# Substitutions in a minibinder against oxidized purine nucleoside triphosphate hydrolase

The target is oxidized purine nucleoside triphosphate hydrolase from the Parcubacteria group.

Target sequence: MTIATLGIITREYGHNREQVLLGLKRGNPKIGKGKLNGPGGKKKEIDRTILDCLWREVDEEVGIQLDLSMVRKCAVVTFWADGVPFQEVHVYRATRWEGEPHETESMTPYWYDSAELPLERMHTSDRMWFPQLVKGEKFCTNVYYREPGEGFIGIGPLFPFTDHD

Starting binder sequence: MTEEERERAEALRKTEILLEAAERLRAGDSSSEGLPYEIEPVADPDLDVPLYRISVEGFPEIPGLPPEGIEVQIAMLRRRIEKLR

All structures and binding outcomes described here are computed, not measured.

## p.Asp46Glu/p.Leu77Gln

Think of this mutant as a predicted downgrade from the starting design, our first template. The binder's loop residue Asp46 forms salt bridges with target Lys35 and Arg127, while Leu77, in its second helix, rests against target Pro157. Glutamate keeps the charge but reaches farther, and glutamine puts a polar amide at a nonpolar contact. Either could be costly, but the mutant cannot be placed reliably on the target, so its contacts are unknown.

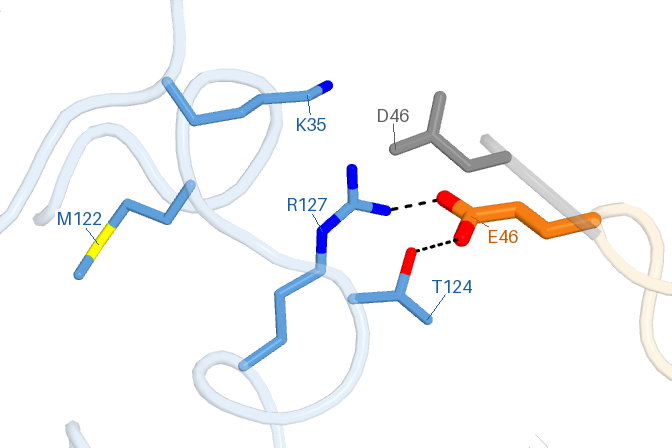
The p.Asp46Glu site near target Lys35, Thr124 and Arg127, with the old side chain gray, the new one orange and target residues blue. These views use one predicted model apiece and draw its polar contacts as dashes; the discussion ignores those that don't recur across predictions.

## p.Asp44Leu/p.Leu47Ala/p.Ile62Phe/p.Glu68Met

This mutant is flagged as probably far looser than the template. It removes the binder's salt bridges from Asp44 to target Arg127 and from Glu68 to target Arg146. It also trims Leu47, which lies against target Thr124 and Phe152, and enlarges Ile62 on the third strand, beside target Pro157. No dependable pose emerges, and the cost cannot be divided among the substitutions.

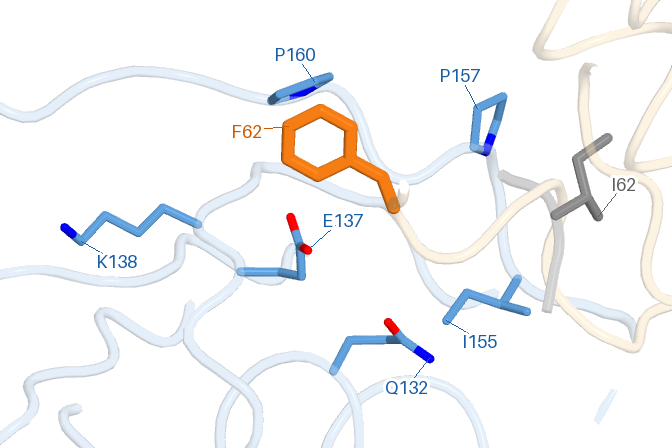
The p.Ile62Phe site, overlaid on the template's pose, with target Gln132, Ile155, Pro157 and Pro160.

## p.Asp44Ser/p.Asp46Asn/p.Pro63Asn/p.Met76Val

Predicted affinity for the target falls sharply. The binder loop loses both aspartates facing target Arg127. Binder Pro63, nestled among target Met128, Ile155 and Leu158, turns polar, and Met76, which reaches target Tyr144, becomes shorter and branched. The binding mode is uncertain, but giving up charge pairing and nonpolar contact together is a plausible explanation.

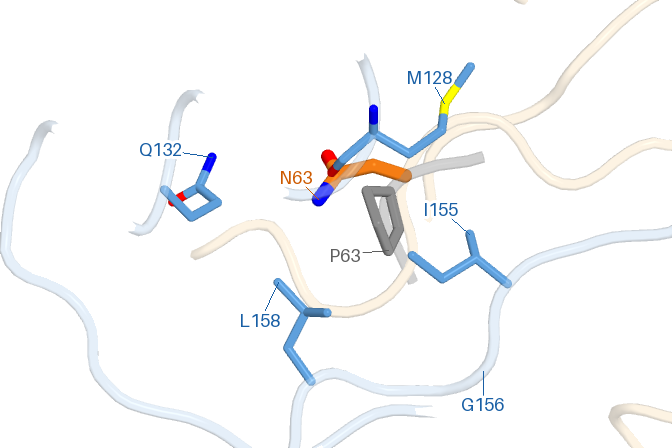
The p.Pro63Asn site, overlaid on the template's pose, with target Met128, Ile155 and Leu158.

## p.Pro45Ala/p.Asp46Leu/p.Glu68Trp

With these substitutions, modelled affinity decreases relative to the template. Binder Pro45 normally leans on target Arg127, and Asp46 and Glu68 pair with basic target residues. Neither leucine nor tryptophan can make a salt bridge, which may account for the decline, though the model settles on no clear arrangement.

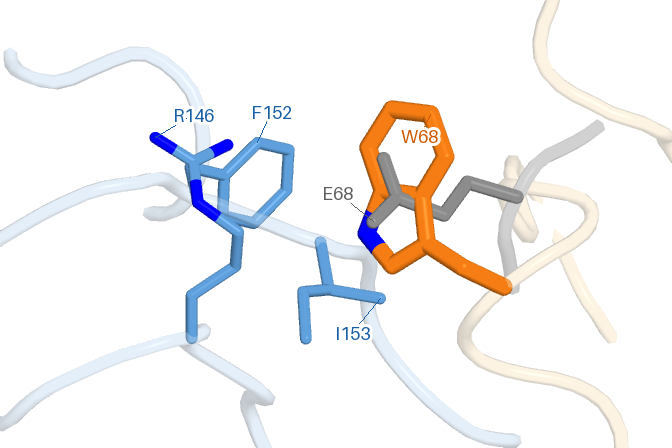
The p.Glu68Trp site with target Arg146, Phe152 and Ile153.

## p.Glu7Phe/p.Asp46Asn/p.Leu51Ala/p.Leu77Ala

Consider this mutant a downgrade in predicted binding. Binder Glu7, in the first helix, only grazes target Thr162. The other substitutions seem more consequential: asparagine neutralizes Asp46, and alanines shorten the leucines that meet target Met128 and Pro157. Without a trustworthy pose, that reading remains an inference.

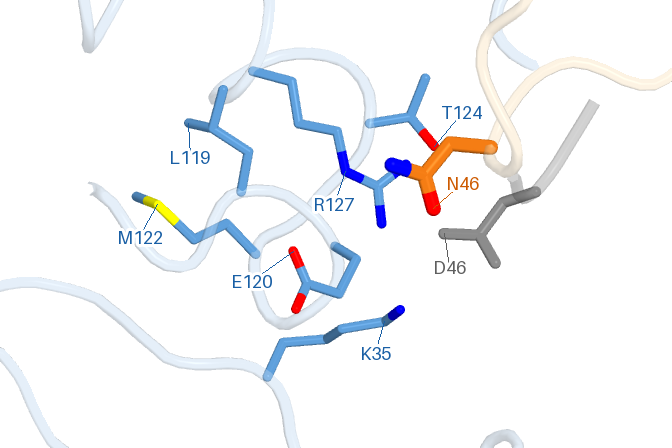
The p.Asp46Asn site, overlaid on the template's pose, with target Lys35, Thr124 and Arg127.

## p.Pro60Leu/p.Met76Phe/p.Arg80Glu

This mutant is probably far tighter than the template, and replaces it. In the binder's second helix, Met76 touched target Tyr144, whereas Phe76 lies against target Asn142, Pro157 and Phe159. Glu80 keeps the contact that arginine made with target Phe159 despite the charge reversal. Leu60 only brushes target Gln132 and Leu158, where proline sat firmly against Gln132, and binder Phe59 loses contact with target Glu137.

An aromatic ring suits a surface of proline and phenylalanine, so Phe76 is an attractive explanation, but the substitutions are not tested separately.

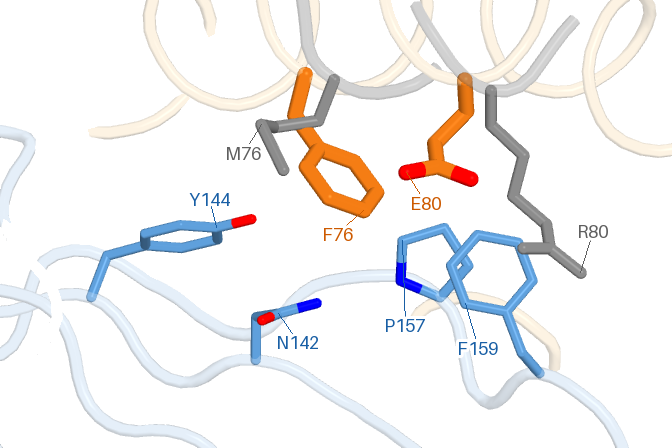
The p.Met76Phe/p.Arg80Glu sites with target Asn142, Tyr144, Pro157 and Phe159.

## p.Asp44Gly/p.Leu60Thr/p.Pro66Ile

Computed affinity is much worse than the new template's. Glycine removes the binder's Asp44 salt bridge to target Arg127, and threonine replaces the lightly engaged Leu60. Isoleucine replaces loop residue Pro66, which sits against target Phe152, Ile153 and Gly154. Losing both a charge and some loop rigidity might matter, but the pose is too uncertain to tell.

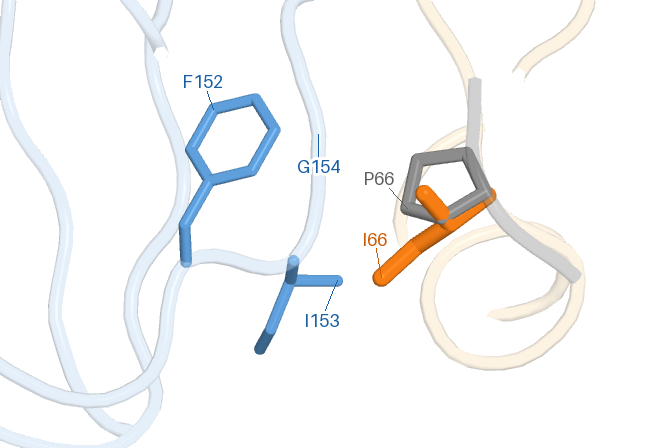
The p.Pro66Ile site with target Phe152, Ile153 and Gly154.

## p.Glu68Asp/p.Val72Ala/p.Phe76Tyr/p.Glu80Arg

This mutant's predicted affinity drops far below the template's. All these substitutions lie in the binder's second helix. Aspartate shortens the reach toward target Arg146, alanine trims the contact with target Tyr144, tyrosine adds a hydroxyl to the ring beside target Pro157, and arginine returns next to target Phe159. Several look conservative, yet together they leave no convincing pose.

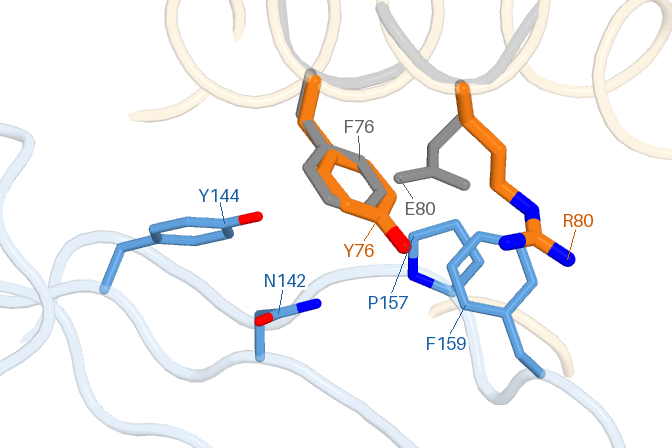
The p.Phe76Tyr/p.Glu80Arg sites, overlaid on the template's pose, with target Asn142, Tyr144, Pro157 and Phe159.

## p.Asp46Tyr/p.Glu68Arg

Think of this pair as a large predicted downgrade. In the template, binder Asp46 hydrogen-bonds to target Thr124 as well as pairing with Lys35 and Arg127. Tyrosine cannot supply that charge, and arginine at binder position 68 would face target Arg146. The mutant's placement is unresolved, but poorer electrostatics at both sites is a reasonable inference.

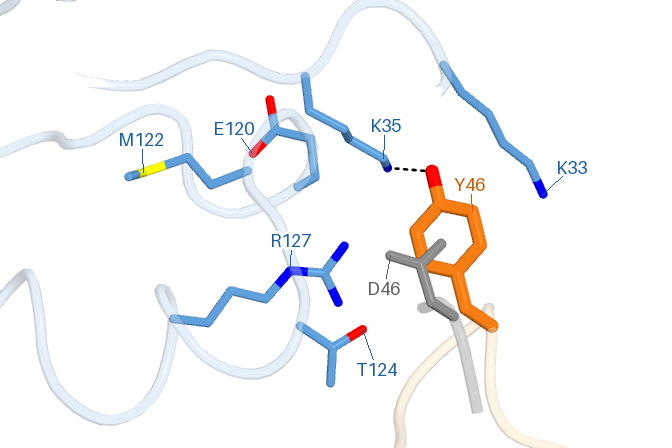
The p.Asp46Tyr site with target Lys35, Thr124 and Arg127.

## p.Pro66Val

This substitution is flagged as probably tighter, and it is carried forward. Binder Val66 keeps proline's contacts with target Phe152 and Ile153, loses the one with Gly154, and adds a backbone-to-backbone hydrogen bond with Ile153. Elsewhere, binder Asp44 settles against target Arg127, while Leu77 slips off target Pro157.

Proline has no amide hydrogen to donate, so freeing this backbone position probably explains the gain. Isoleucine should offer the same opportunity, and the earlier Ile66 mutant may have suffered from its extra bulk or its other substitutions.

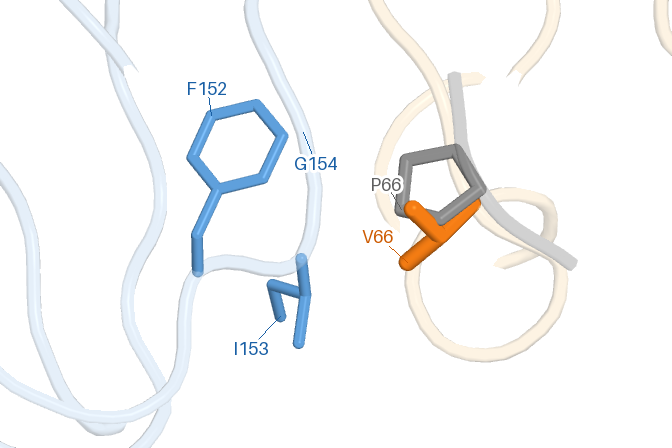
The p.Pro66Val site with target Phe152, Ile153 and Gly154.

## p.Pro41Arg/p.Leu65Ile

Predicted affinity improves, and this mutant becomes the template. Binder position 41, on the first strand, makes no lasting target contact with either residue, and Ile65 skims target Ile153 and Gly154 just as leucine did. Binder Gln73 gains a hydrogen bond to the backbone of target Gly156, while Asp44 loses its recently gained contact with target Arg127. The substituted residues' own contacts do not explain the improvement.

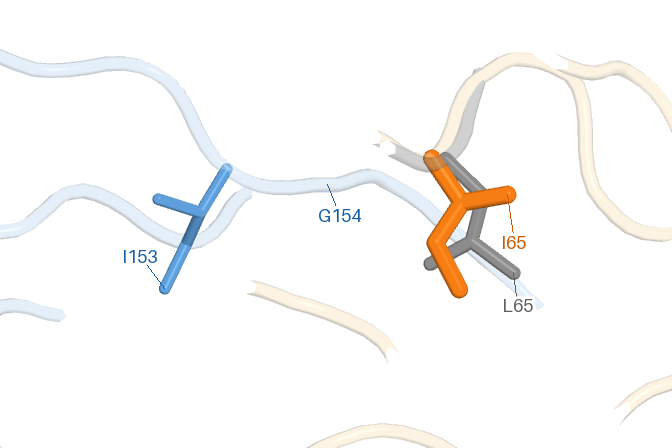
The p.Leu65Ile site with target Ile153 and Gly154.

## p.Ile17Glu/p.Glu20Ala

Here modelled affinity decreases relative to the template. Both positions lie in the binder's first helix, and neither engages the target consistently before or after. Replacing isoleucine with a charged residue could disturb the binder's own packing, but the interface offers no explanation.

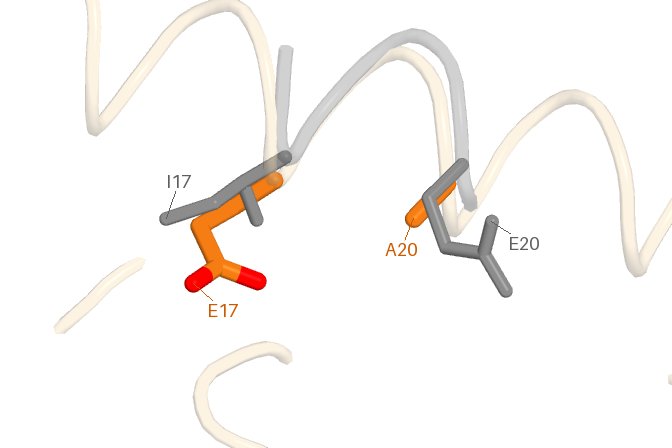
The p.Ile17Glu/p.Glu20Ala sites, with no target residue close enough to draw.

## p.Glu20Val/p.Ile65His/p.Val66Lys/p.Phe76Met

Read this mutant as a downgrade in expected binding. Binder Lys66 keeps the backbone bond with target Ile153 and adds a hydrogen bond to the backbone of Phe152, but brings positive charge close to target Arg146. Binder Met76 touches target Tyr144 instead of Pro157, His65 makes only glancing contacts, and Val20 stays clear of the target.

Binder Glu68 also loses contact with target Ile153, and Gln73 loses its bond to target Gly156. Repulsion and the missing aromatic ring may together outweigh the added hydrogen bond.

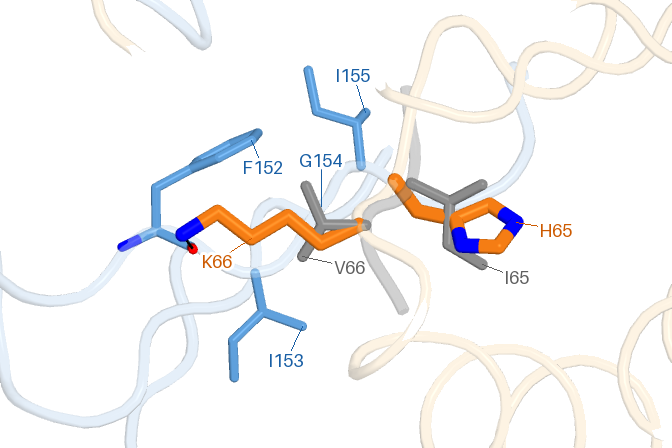
The p.Val66Lys/p.Ile65His sites with target Phe152, Ile153, Gly154 and Ile155.

## p.Asp29Asn

This mutant is probably looser than the template. Binder position 29 lies in a loop and has no persistent target contact as either residue. Binder Asp44 and Pro45 actually gain contacts, with target Arg127 and Glu120 respectively, so the interface does not account for the decline.

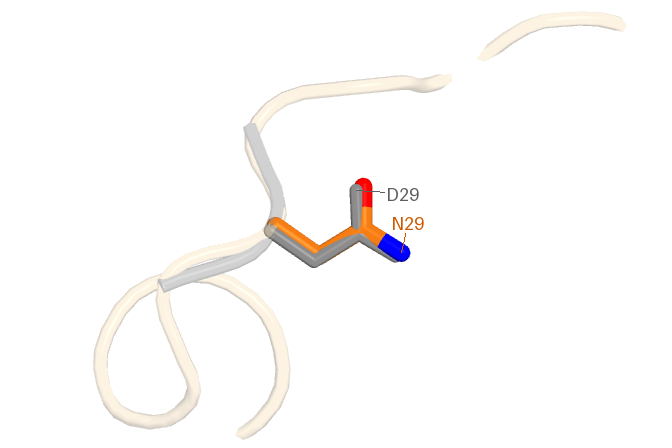
The p.Asp29Asn site, with no target residue close enough to draw.

## p.Leu51Met/p.Glu68Arg/p.Phe76His

Computed affinity worsens greatly. Binder Met51 preserves leucine's contact with target Met128. Arg68, however, exchanges glutamate's salt bridge for a like-charge encounter with target Arg146 and loses contact with Ile153. The more polar His76 meets target Phe159 instead of Pro157. The charge reversal is the likeliest cause, although histidine may contribute.

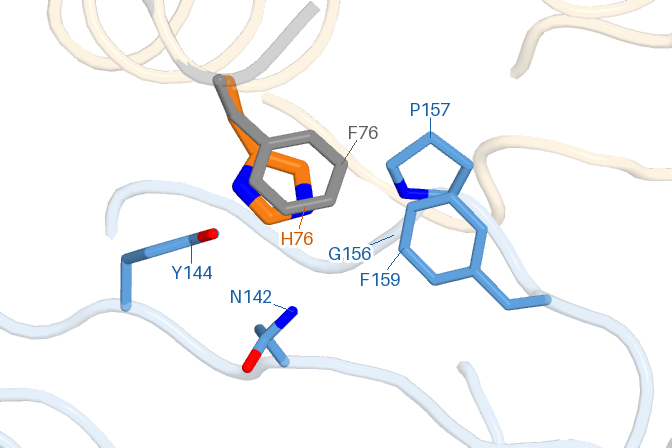
The p.Phe76His site with target Tyr144, Pro157 and Phe159.

## p.Pro45Ala/p.Leu47Phe/p.Leu60Ile/p.Glu68Gln

This mutant's predicted affinity is far below the template's. Binder Phe47 extends leucine's contact with target Thr124 to Met128 and Phe152, while Ile60 remains marginal. But Ala45 gives up proline's contact with target Arg127, and binder Asp46 loses its salt bridge to target Lys35. Binder Gln68 still lies against target Arg146 and Ile153, without the charge pairing. The extra nonpolar contact apparently cannot repay these losses.

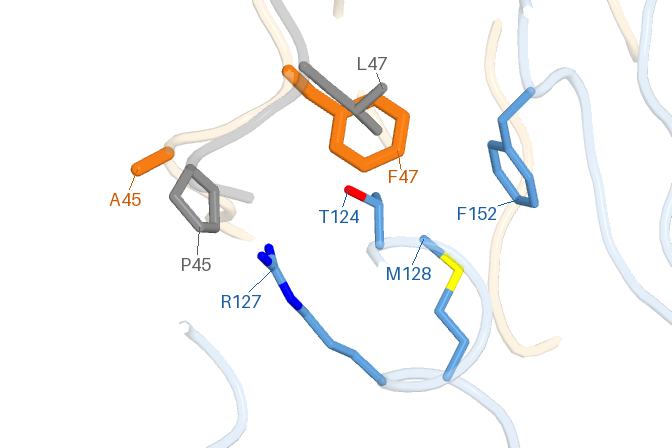
The p.Leu47Phe/p.Pro45Ala sites with target Thr124, Arg127, Met128 and Phe152.

## p.Glu68Phe

Think of this substitution as a predicted downgrade. Binder Phe68 touches both of glutamate's partners, target Arg146 and Ile153, but cannot form the salt bridge. Because nothing else is substituted, this is the cleanest evidence that the site prefers glutamate's charge to nonpolar bulk. It also fits the poorer predictions for the mutants carrying methionine, tryptophan, glutamine or arginine here. The aspartate mutant leaves open whether a shorter acid could serve.

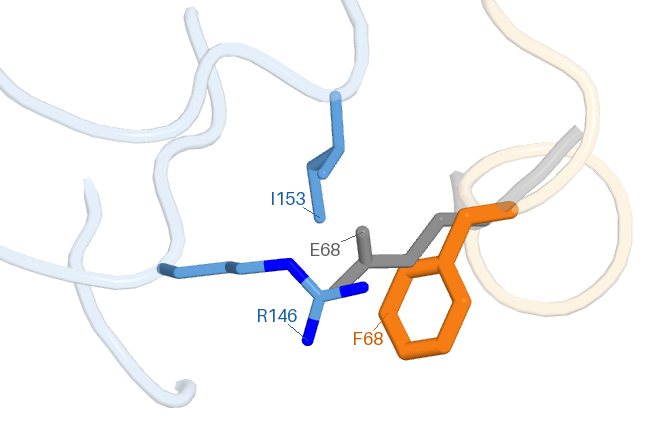
The p.Glu68Phe site with target Arg146 and Ile153.

## p.Ala11Leu/p.Val42Tyr/p.Phe59Ser/p.Ala75Val

This mutant is flagged as probably tighter than the template, and it is kept. In the binder's first helix, Leu11 reaches target Phe159 and Pro160, where alanine made no stable contact. Binder Tyr42 now grazes target Met128, while positions 59 and 75 remain unengaged.

Binder Thr15 also gains contact with target Phe159, and Leu60 with Pro157 and Phe159. In exchange, binder Val66 leaves target Phe152, and Gln73 loses its hydrogen bonds to the backbone of target Ile155 and Gly156. Better coverage of the target's proline-rich loop plausibly drives the gain, though no substitution is isolated.

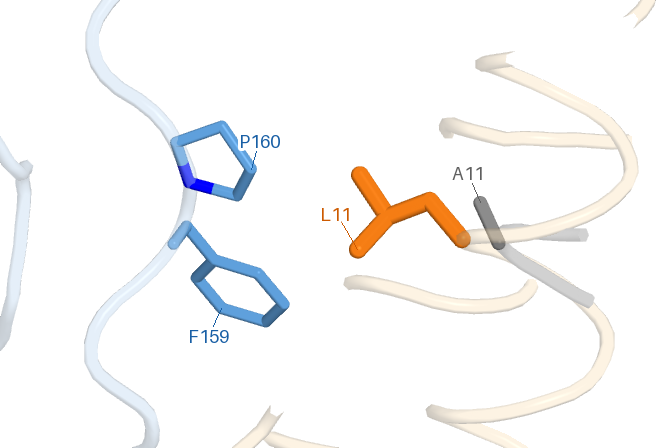
The p.Ala11Leu site with target Phe159 and Pro160.

## The resulting design

That last mutant is the best of the run, with a confidently modelled interface and far better predicted binding than the start. It carries p.Ala11Leu/p.Pro41Arg/p.Val42Tyr/p.Phe59Ser/p.Pro60Leu/p.Leu65Ile/p.Pro66Val/p.Ala75Val/p.Met76Phe/p.Arg80Glu.

Final binder sequence: MTEEERERAELLRKTEILLEAAERLRAGDSSSEGLPYEIERYADPDLDVPLYRISVEGSLEIPGIVPEGIEVQIVFLRREIEKLR

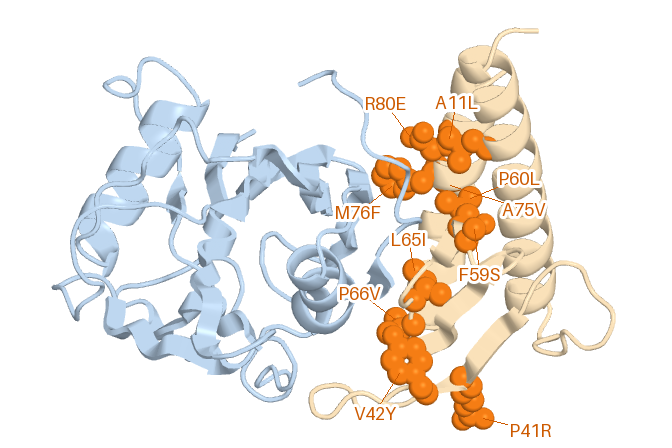
The whole final complex, with the target pale blue, the binder pale orange and side chains that differ from the start as orange spheres.

## What the predictions favor against this target

The predictions favor broad, mostly nonpolar coverage of target Pro157, Phe159 and Pro160, supplied by binder Leu11, Thr15, Leu18, Leu60, Ile62 and Leu77, with Glu80 alongside. Binder Phe76 ends up against target Trp80 and Tyr144, and Ile65, Val72 and Gln73 also meet that tyrosine. Binder Leu47, Leu51 and Pro63 cover the patch around target Thr124, Met128 and Phe152.

They also favor backbone pairing, from binder Glu61, Gly64 and Val66 to target Leu158, Ile155 and Ile153 respectively. Position 66 appears to want a small nonpolar residue with a free amide hydrogen.

Acidic side chains are favored opposite the target's basic residues: binder Asp44 and Asp46 at Arg127, Asp46 also at Lys35, and Glu68 at Arg146. Only Glu68 is tested alone, but every mutant that alters one of these acids is predicted to bind less well.

The predictions argue against neutralizing those acids, placing positive charge near target Arg146, or shrinking the nonpolar contacts. They also caution against treating binder positions outside the interface as free to change, since substitutions there can lower computed affinity too.